# Reshaping an antibody interface against a cofactor biosynthesis domain protein

The target was a dinitrogenase iron-molybdenum cofactor biosynthesis domain-containing protein from Campylobacterales, possibly a single domain of it. The binder was an antibody Fv.

Target sequence: MIVFPVKTNKENASVSPLFGKAKYFAFYDGETVKIEANPYNKGSMIIDWFLSKGVDKIVIKEMGIKPFNKLKNTNIKVLYAGDDKVTTNEVIENFENNTLKLISEEELLIIVKNHKGAKAH

Starting Fv: VH: QVQLQQWGAGLLKPSETLSLTCAVYGGSFNDYTYSWIRQPPGKGLEWIGEIDDDGSTFYNPSLKSRVTISVDTSKNQFSLKLSSVTAADTAVYYCARRPFEESEILPENWGQGTLVTVSS VL: DVVMTQSPLSLPVTPGEPASISCRSSQSYYGYDSGNVVDWYLQKPGQSPQLLIYLNSKRASGVPDRFSGSGSGTDFTLKISRVEAEDVGVYYCMQESAAPDTFGQGTKVEIK

Modelled complex:
């Protein structure tokens, strides 16, 4: 199962530039996409939520330090959504075609370090 | 302080196109979804549609054939066009923005409302 | 479309007393265990709606802690622990679980 943050609860919503504070997450089990509201107000609890749902991959644009520290102790793989606009359907297509970039722990740390106040939100 | 200010023609004849614009002042345009909502006089609220900060649109199916929402990011503006209006489209029209972020810090903001009257 | 039904439609209140508004959705499910996602708005006389509660139970920025939201499945409640004179207006629930977003018909709260 893969998961990624989305901007809205609408069909084919775009990937959110947020992670821990995203209001919605899209879950793809290989057949269907289901969008769930984020039940947590802390980014690190989201990783535990993903584990409880059997998530093994996440697709992101950015990540904060708290979820990063949690991920280091898991087998969850991190894929990069890209800098450009990308929709739910495009993420799924790219995932099925194996064109999403797998992010190493070192690359993810760079993303995390750039997260602190570098963006408007 | 963030303000949404809206403008456009308030009196239309049947079959004309409603055209409203909303501008964001005092804040970032990114990381929000931008919506139009209407309220017929003395009645409740109806969601018309929304556009996110990357231009993706979502419309109420009941209005979809007549609605266009667009964004001009260089001006921090988004707009509503509703074609082929009738008296049933008479309402106060609101623009609003909702953050993508789950946060007590980022508020939802609404415009002041524009009464649009479609003559009979 | 998901129909949101509010009760009561008119709620006369005495300042200092608690108040409760119910909202029921026509559908019980958004596809997951959490059920519907409901927000609450207040429209004070002559003003635009303002968000009070989002995601069923989370208070929006600047909203006093006397406002609380609860519920799951199809049944949702807004509570005011101690009504103040400034709380008068029309309260709307809104579901954002399924497009299109839909509002309840409103509950008019006024001082008796």
């Amino acid at each position: 199962m893969i998961v990624f943050p989305v901007k809205t609860n609408k069909e084919n919503a775009s990937v959110s530039p947020l992670f821990g504070k995203a209001k919605y997450f899209a879950f793809y089990d290989g057949e269907t996409v289901k969008i769930e509201a984020n039940p947590y107000n802390k980014g690190s609890m989201i990783i535990d939520w993903f584990l409880s749902k059997g998530v093994d991959k996440i697709v992101i644009k950015e990540m904060g330090i708290k979820p990063f520290n949690k991920l280091k102790n898991t087998n969850i793989k991190v894929l990069y959504a890209g800098d450009d606009k990308v929709t739910t359907n495009e993420v799924i297509e790219n995932f099925e075609n194996n064109t999403l970039k797998l992010i190493s722990e070192e690359e993810l740390l760079i993303i995390v370090k750039n997260h602190k106040g570098a963006k408007a939100h | 302080q963030v303000q949404l200010q809206q403008w456009g023609a308030g009196l239309l004849k049947p079959s004309e196109t409603l055209s409203l614009t909303c501008a964001v002042y005092g804040g970032s345009f990114n990381d929000y979804t931008y919506s139009w909502i209407r309220q017929p006089p003395g009645k409740g609220l109806e969601w018309i549609g929304e556009i996110d900060d990357d231009g993706s649109t979502f419309y109420n199916p009941s209005l979809k054939s007549r609605v266009t929402i667009s964004v001009d990011t260089s001006k921090n503006q988004f707009s509503l066009k509703l074609s082929s209006v009738t008296a049933a489209d008479t309402a106060v029209y609101y623009c609003a923005r909702r953050p993508f972020e789950e946060s007590e810090i980022l508020p939802e903001n609404w415009g002041q409302g524009t009464l649009v009257t479609v003559s009979s | 479309d998901v129909v949101m039904t509010q009760s009561p439609l008119s709620l006369p209140v005495t300042p200092g007393e608690p108040a409760s508004i119910s909202c029921r959705s026509s559908q019980s499910y958004y596809g997951y265990d959490s059920g519907n996602v409901v927000d609450w708005y207040l429209q004070k006389p002559g003003q635009s709606p303002q968000l009070l509660i989002y995601l069923n139970s989370k208070r929006a920025s600047g909203v006093p802690d006397r406002f609380s939201g609860s519920g799951s499945g199809t049944d949702f409640t807004l509570k005011i622990s101690r009504v103040e004179a400034e709380d008068v207006g029309v309260y709307y629930c809104m579901q954002e679980s399924a497009a299109p977003d839909t509002f309840g018909q409103g509950t008019k709260v006024e001082i008796k």

All structures were computed, and every outcome reflects a predicted score for the interface, with no affinity measured. HC and LC mark heavy- and light-chain residues, numbered sequentially along each chain; residues without either label belong to the target.

The site consisted mostly of loops rich in lysine (K7, K10, K21, K23 and K85), beside strands carrying Y24 and K34 to A37. In the starting model, HC D53 and HC D54 formed salt bridges with K7, while HC E50 and LC D101 paired with K10. CDR-H3 lay against L18, K21 and K23, and CDR-L1 against I35 and E36. Each step made swaps in the working design, the best one up to that point.

## The light-chain loops and the end of CDR-H3

Step 1 combined LC Y32E with LC V37Y, and predicted binding was far weaker. LC Y32 had rested against E36, and LC V37 had grazed A37. A glutamate beside E36 could be repelled, but the variant could not be placed reliably on the target, so this remained a guess.

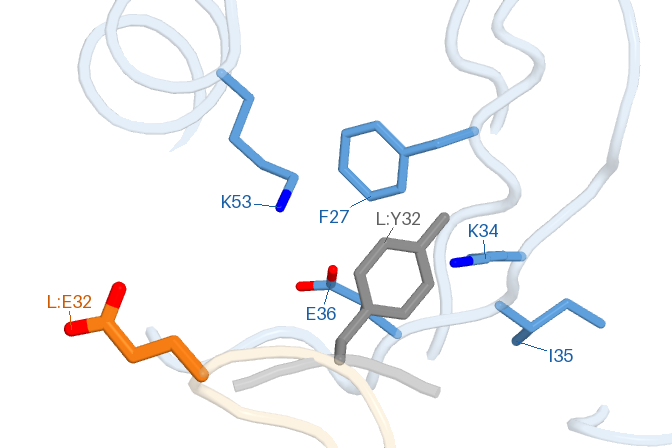
LC Y32E is overlaid on the earlier pose near target K34, I35 and E36, with the old side chain gray, the new one orange and target residues blue. Dashes in these pictures mark polar contacts in a single prediction; the discussion ignores those that don't recur across predictions.

Step 2, LC A98P, increased predicted affinity and was kept. The alanine had only brushed N9, the proline made no lasting contact, and HC E101 lost its salt bridge with K21, so contacts did not explain the gain. Proline restricts the backbone and may have steadied CDR-L3.

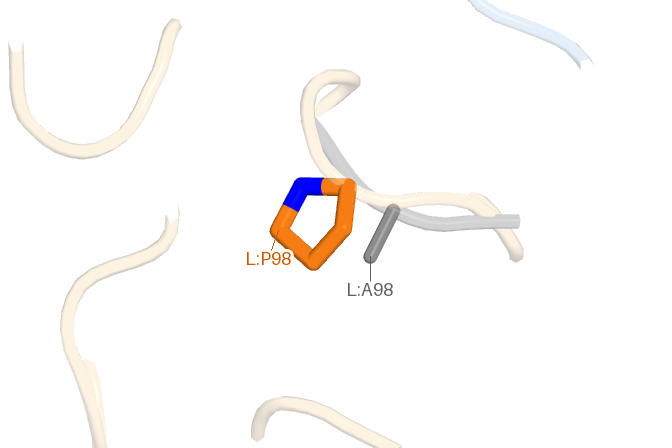
LC A98P is shown with no target residue near enough to draw.

In step 3, HC S103R with HC E104G was far inferior by the score. Neither original residue had held the target, and the variant gave no trustworthy pose. Adding a positive charge while removing a negative one may have suited this lysine-rich surface poorly.

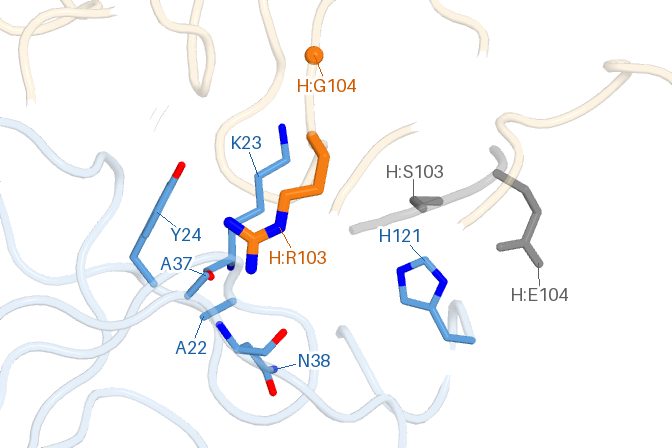
HC S103R and HC E104G are overlaid on the earlier pose near target K23, Y24 and N38.

## CDR-H2 and the CDR-H3 tip

Step 4 paired HC S56N with HC S103R and was predicted to improve binding, so both joined the working design. HC S56 had hydrogen-bonded to K85; the longer asparagine instead reached S14 and the backbone of N12. HC D52 also gained a bond to S14, while the arginine only skimmed K21. The new bonds offered a plausible explanation, though neither swap was tested alone. Tolerance of the arginine here cast suspicion on HC E104G in step 3.

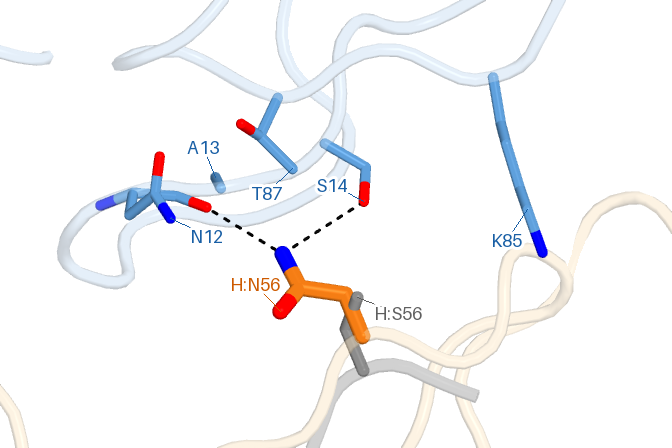
HC S56N is shown with target N12, S14 and K85.

Step 5 introduced HC E102L, LC D33K and LC A99N, and predicted binding was stronger. The leucine preserved a backbone hydrogen bond with K21 and added packing against A22, K23 and N38. LC D33K gave up polar contacts, including a salt bridge with K53, but removed an acid from beside E36 and met P39. LC A99N lost contact with K10. Better packing and less repulsion may both have helped, and all three swaps were retained.

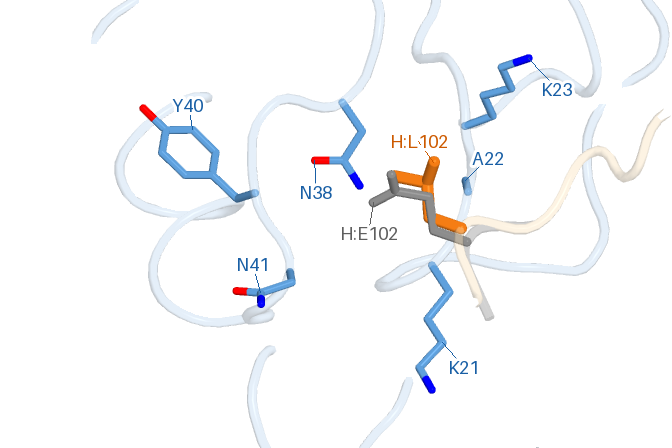
HC E102L is shown with target K21, A22, K23 and N38.

## Around target Y24, K7 and K10

Step 6, HC I105N with LC V37Y, left predicted affinity about the same and was not adopted. The tyrosine lay against Y24 and A37 and bonded to the A37 backbone, while HC position 105 stayed off the target. Extra contacts thus brought no net gain. Because the tyrosine fitted here, LC Y32E became the likelier problem in step 1.

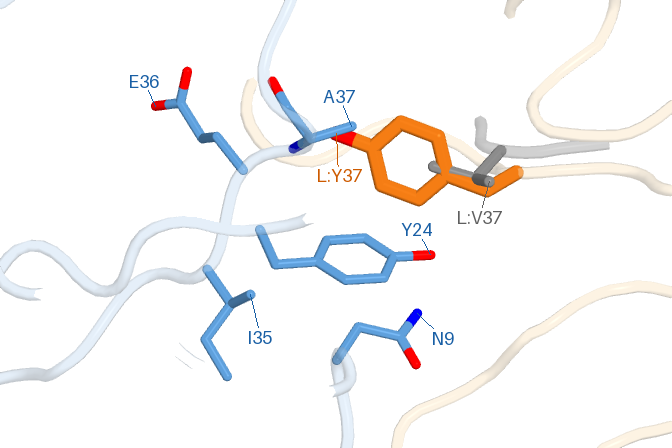
LC V37Y is shown with target Y24 and A37.

With HC P99L, HC F100L and LC G31E in step 7, predicted affinity decreased. The HC F100 ring had spanned K7, P17 and L18, whereas leucine reached only K7. LC G31E exchanged a backbone bond with A37 for a salt bridge with K34, and HC L99 made a backbone bond to K23. Lost aromatic packing was one possible cause.

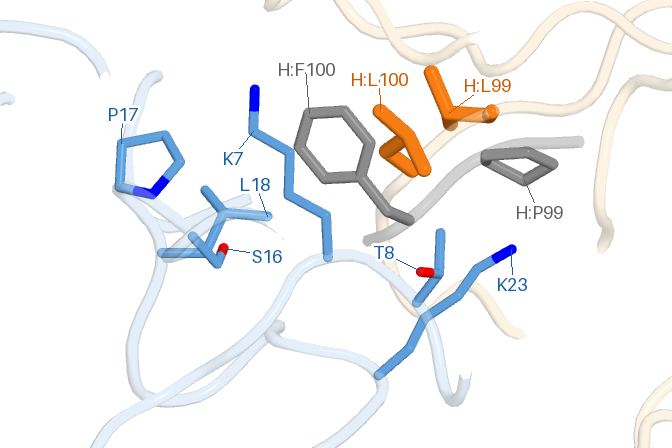
HC F100L and HC P99L are shown with target K7, P17, L18 and K23.

Step 8 brought together HC T33V, LC E96H and LC P100E, a set expected to enhance affinity and carried forward. The valine loosened contact with T8. The histidine kept a backbone bond to N9 but lost the links to K23 and Y24, and the new glutamate hardly reached K10. These side-chain contacts did not account for the gain, which may have come from new backbone bonds joining HC P99 to K23 and LC P98 to E11.

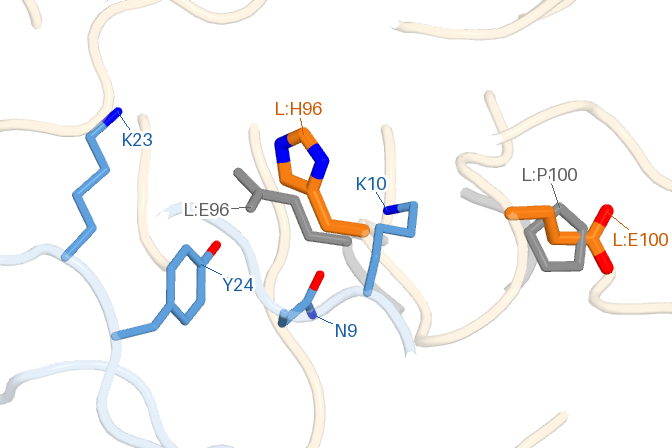
LC E96H and LC P100E are shown with target N9, K10, K23 and Y24.

Step 9, HC F100Q plus LC D101N, was predicted to impair binding severely. Glutamine lost the ring's contacts with P17 and L18. Asparagine reduced the K10 salt bridge to a hydrogen bond, and HC W47 also parted from K10. Weakening two anchors at once could explain the size of the drop.

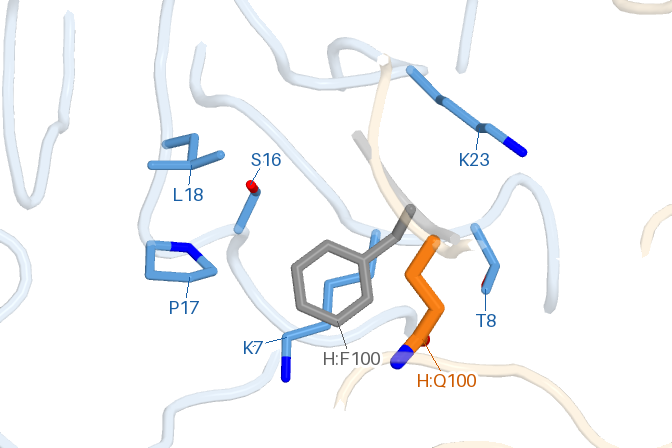
HC F100Q is shown with target K7, P17 and L18.

The lone swap in step 10, LC L55A, was about level by the score and was set aside. Packing against Y24 disappeared, while LC K33 gained a hydrogen bond to Y40. The leucine's contact appeared dispensable.

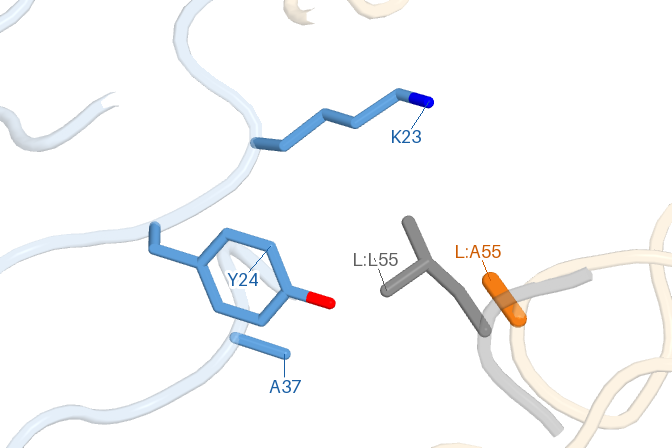
LC L55A is shown with target K23, Y24 and A37.

## CDR-H2 and the light-chain side of the site

Step 11 tried HC D52T, LC S97T and LC E100Y, and predicted binding weakened. HC D52 had pressed against K7 and bonded to S14, but threonine merely brushed T8. The two LC positions kept their modest contacts with K10, making the lost aspartate the more likely cause.

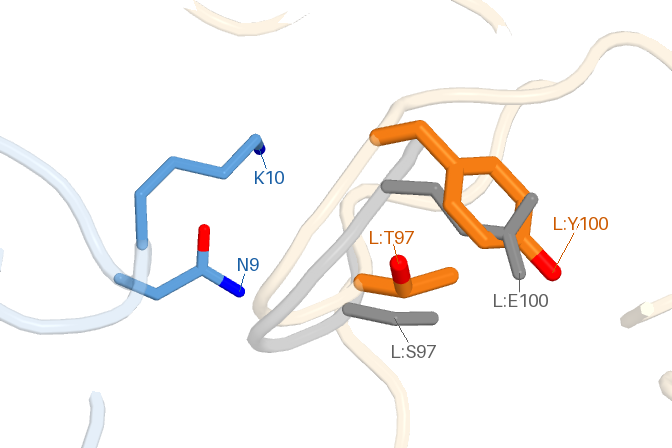
LC S97T and LC E100Y are shown with target N9 and K10.

HC D54G, LC S34T and LC L55E, the swaps of step 12, were expected to reduce affinity. Glycine removed a salt bridge with K7 and packing against K85. The threonine met E36, the glutamate paired with K23, and HC D52 picked up a bridge to K7, but these gains apparently did not compensate.

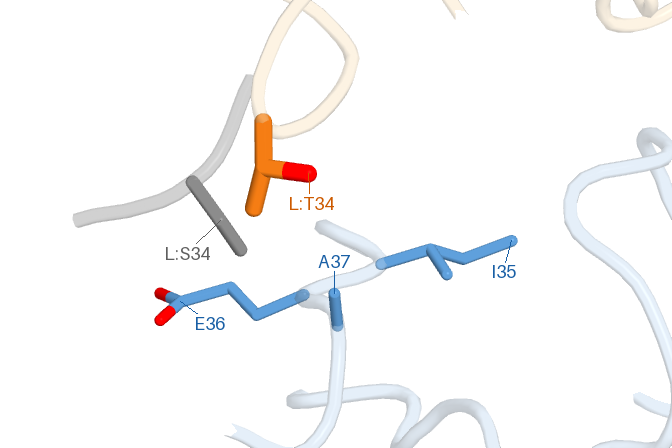
LC S34T is shown with target I35, E36 and A37.

Step 13 combined HC F58Y with LC V37Y, and predicted binding was essentially unchanged. HC Y58 stayed against K10 and bonded to the backbones of E11 and N12, while LC Y37 again engaged Y24 and A37. Meanwhile, HC N56 lost its bond to N12, and HC L102 its packing against K21 and K23. Gains and losses may have cancelled, and neither swap was kept.

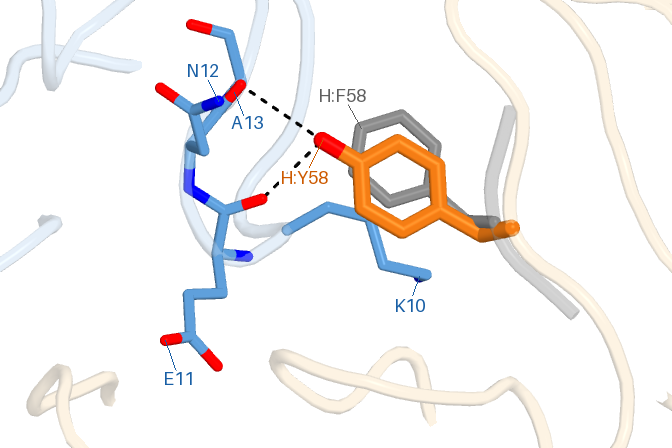
HC F58Y is shown with target K10, E11 and N12.

## The CDR3 loops and their neighbours

In step 14, HC N56S, HC P99L and LC P98A decreased predicted affinity sharply. Serine kept the bond to S14 but lost the one to N12. Both proline replacements preserved their backbone bonds, yet the Fv shifted on the target. Together with step 2, this suggested that the prolines mattered through loop shape.

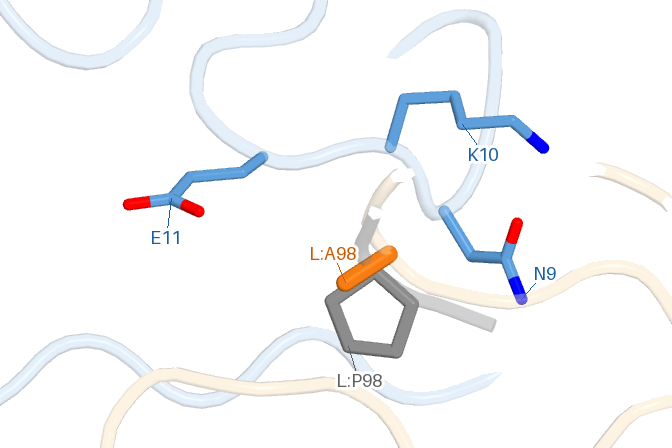
LC P98A is shown with target N9, K10 and E11.

Step 15, comprising HC F58Y, HC F100Q and LC V37Y, was inferior by the score. It differed from the neutral step 13 only by HC F100Q, which isolated that swap as the cause in this background. The tyrosines still bonded to the target backbone, but glutamine again left P17 and L18 uncovered. That nonpolar patch seemed to need the broad ring.

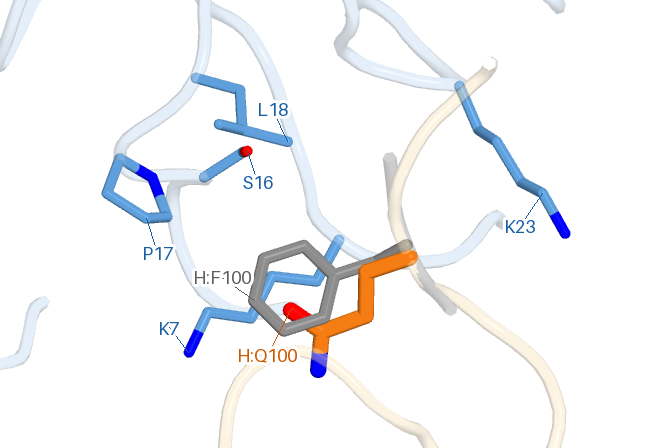
HC F100Q is shown with target K7, P17, L18 and K23.

Step 16 made HC L102P, LC K33E and LC H96E, and was predicted to impair binding. Proline, which has no backbone NH, lost the hydrogen bond with K21 and retained packing only against K23. The glutamates restored salt bridges with K53 and K23, but those did not rescue the set.

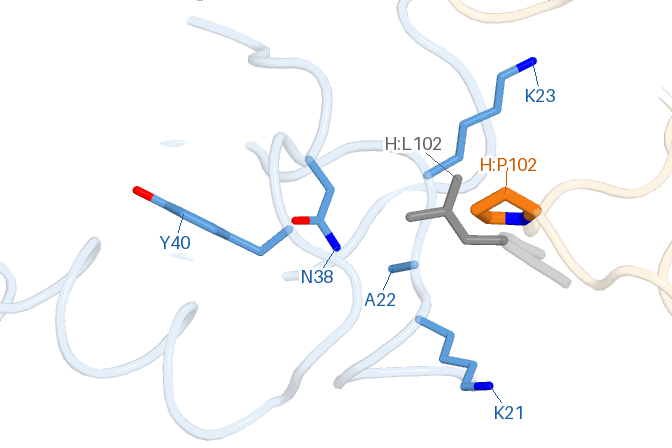
HC L102P is shown with target K21, K23 and N38.

Step 17, HC E101M with LC Y32S, made little difference to predicted affinity and was not kept. Methionine held L18 but released K21, and serine lost a faint contact with K34. Neither original side chain seemed essential here, so the trouble in step 1 may have lain more in adding an acid than in losing a ring.

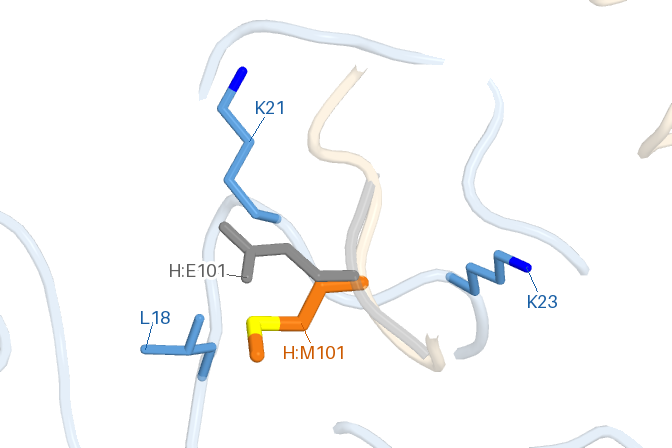
HC E101M is shown with target L18, K21 and K23.

## The whole interface

The best design was the one from step 8, far superior to the start by the score and with a confidently predicted interface. It carried HC T33V, HC S56N, HC E102L and HC S103R, together with LC D33K, LC E96H, LC A98P, LC A99N and LC P100E.

Final Fv: VH: QVQLQQWGAGLLKPSETLSLTCAVYGGSFNDYVYSWIRQPPGKGLEWIGEIDDDGNTFYNPSLKSRVTISVDTSKNQFSLKLSSVTAADTAVYYCARRPFELREILPENWGQGTLVTVSS VL: DVVMTQSPLSLPVTPGEPASISCRSSQSYYGYKSGNVVDWYLQKPGQSPQLLIYLNSKRASGVPDRFSGSGSGTDFTLKISRVEAEDVGVYYCMQHSPNEDTFGQGTKVEIK

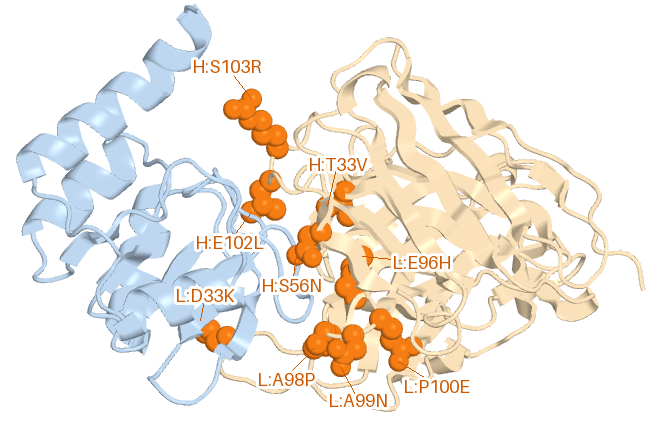
The final complex shows the target in pale blue and the binder in pale orange, with side chains that differ from the start as orange spheres.

The predictions favored an aromatic ring at HC 100 across K7, P17 and L18, and a leucine at HC 102 that could pack while keeping its backbone bond to K21. They favored aspartates at HC 52 to 54 around K7, and another at LC 101 facing K10, which also rested against HC W47 and HC F58. Asparagine at HC 56 suited N12 and S14, while prolines at LC 98 and probably HC 99 appeared to support the loops. Most of these preferences were inferred from grouped swaps; those at LC 98 and HC 100 had the most direct support.

The changes to avoid, by these predictions, were replacing the HC F100 ring with a smaller or polar side chain, removing the anchoring acids, and putting proline at HC 102. Glycine at HC 104 and new acids at LC 31 to 33, near target E36, appeared only in inferior designs. Extra salt bridges or tyrosine contacts at the rim were not enough to raise predicted affinity in the combinations tried.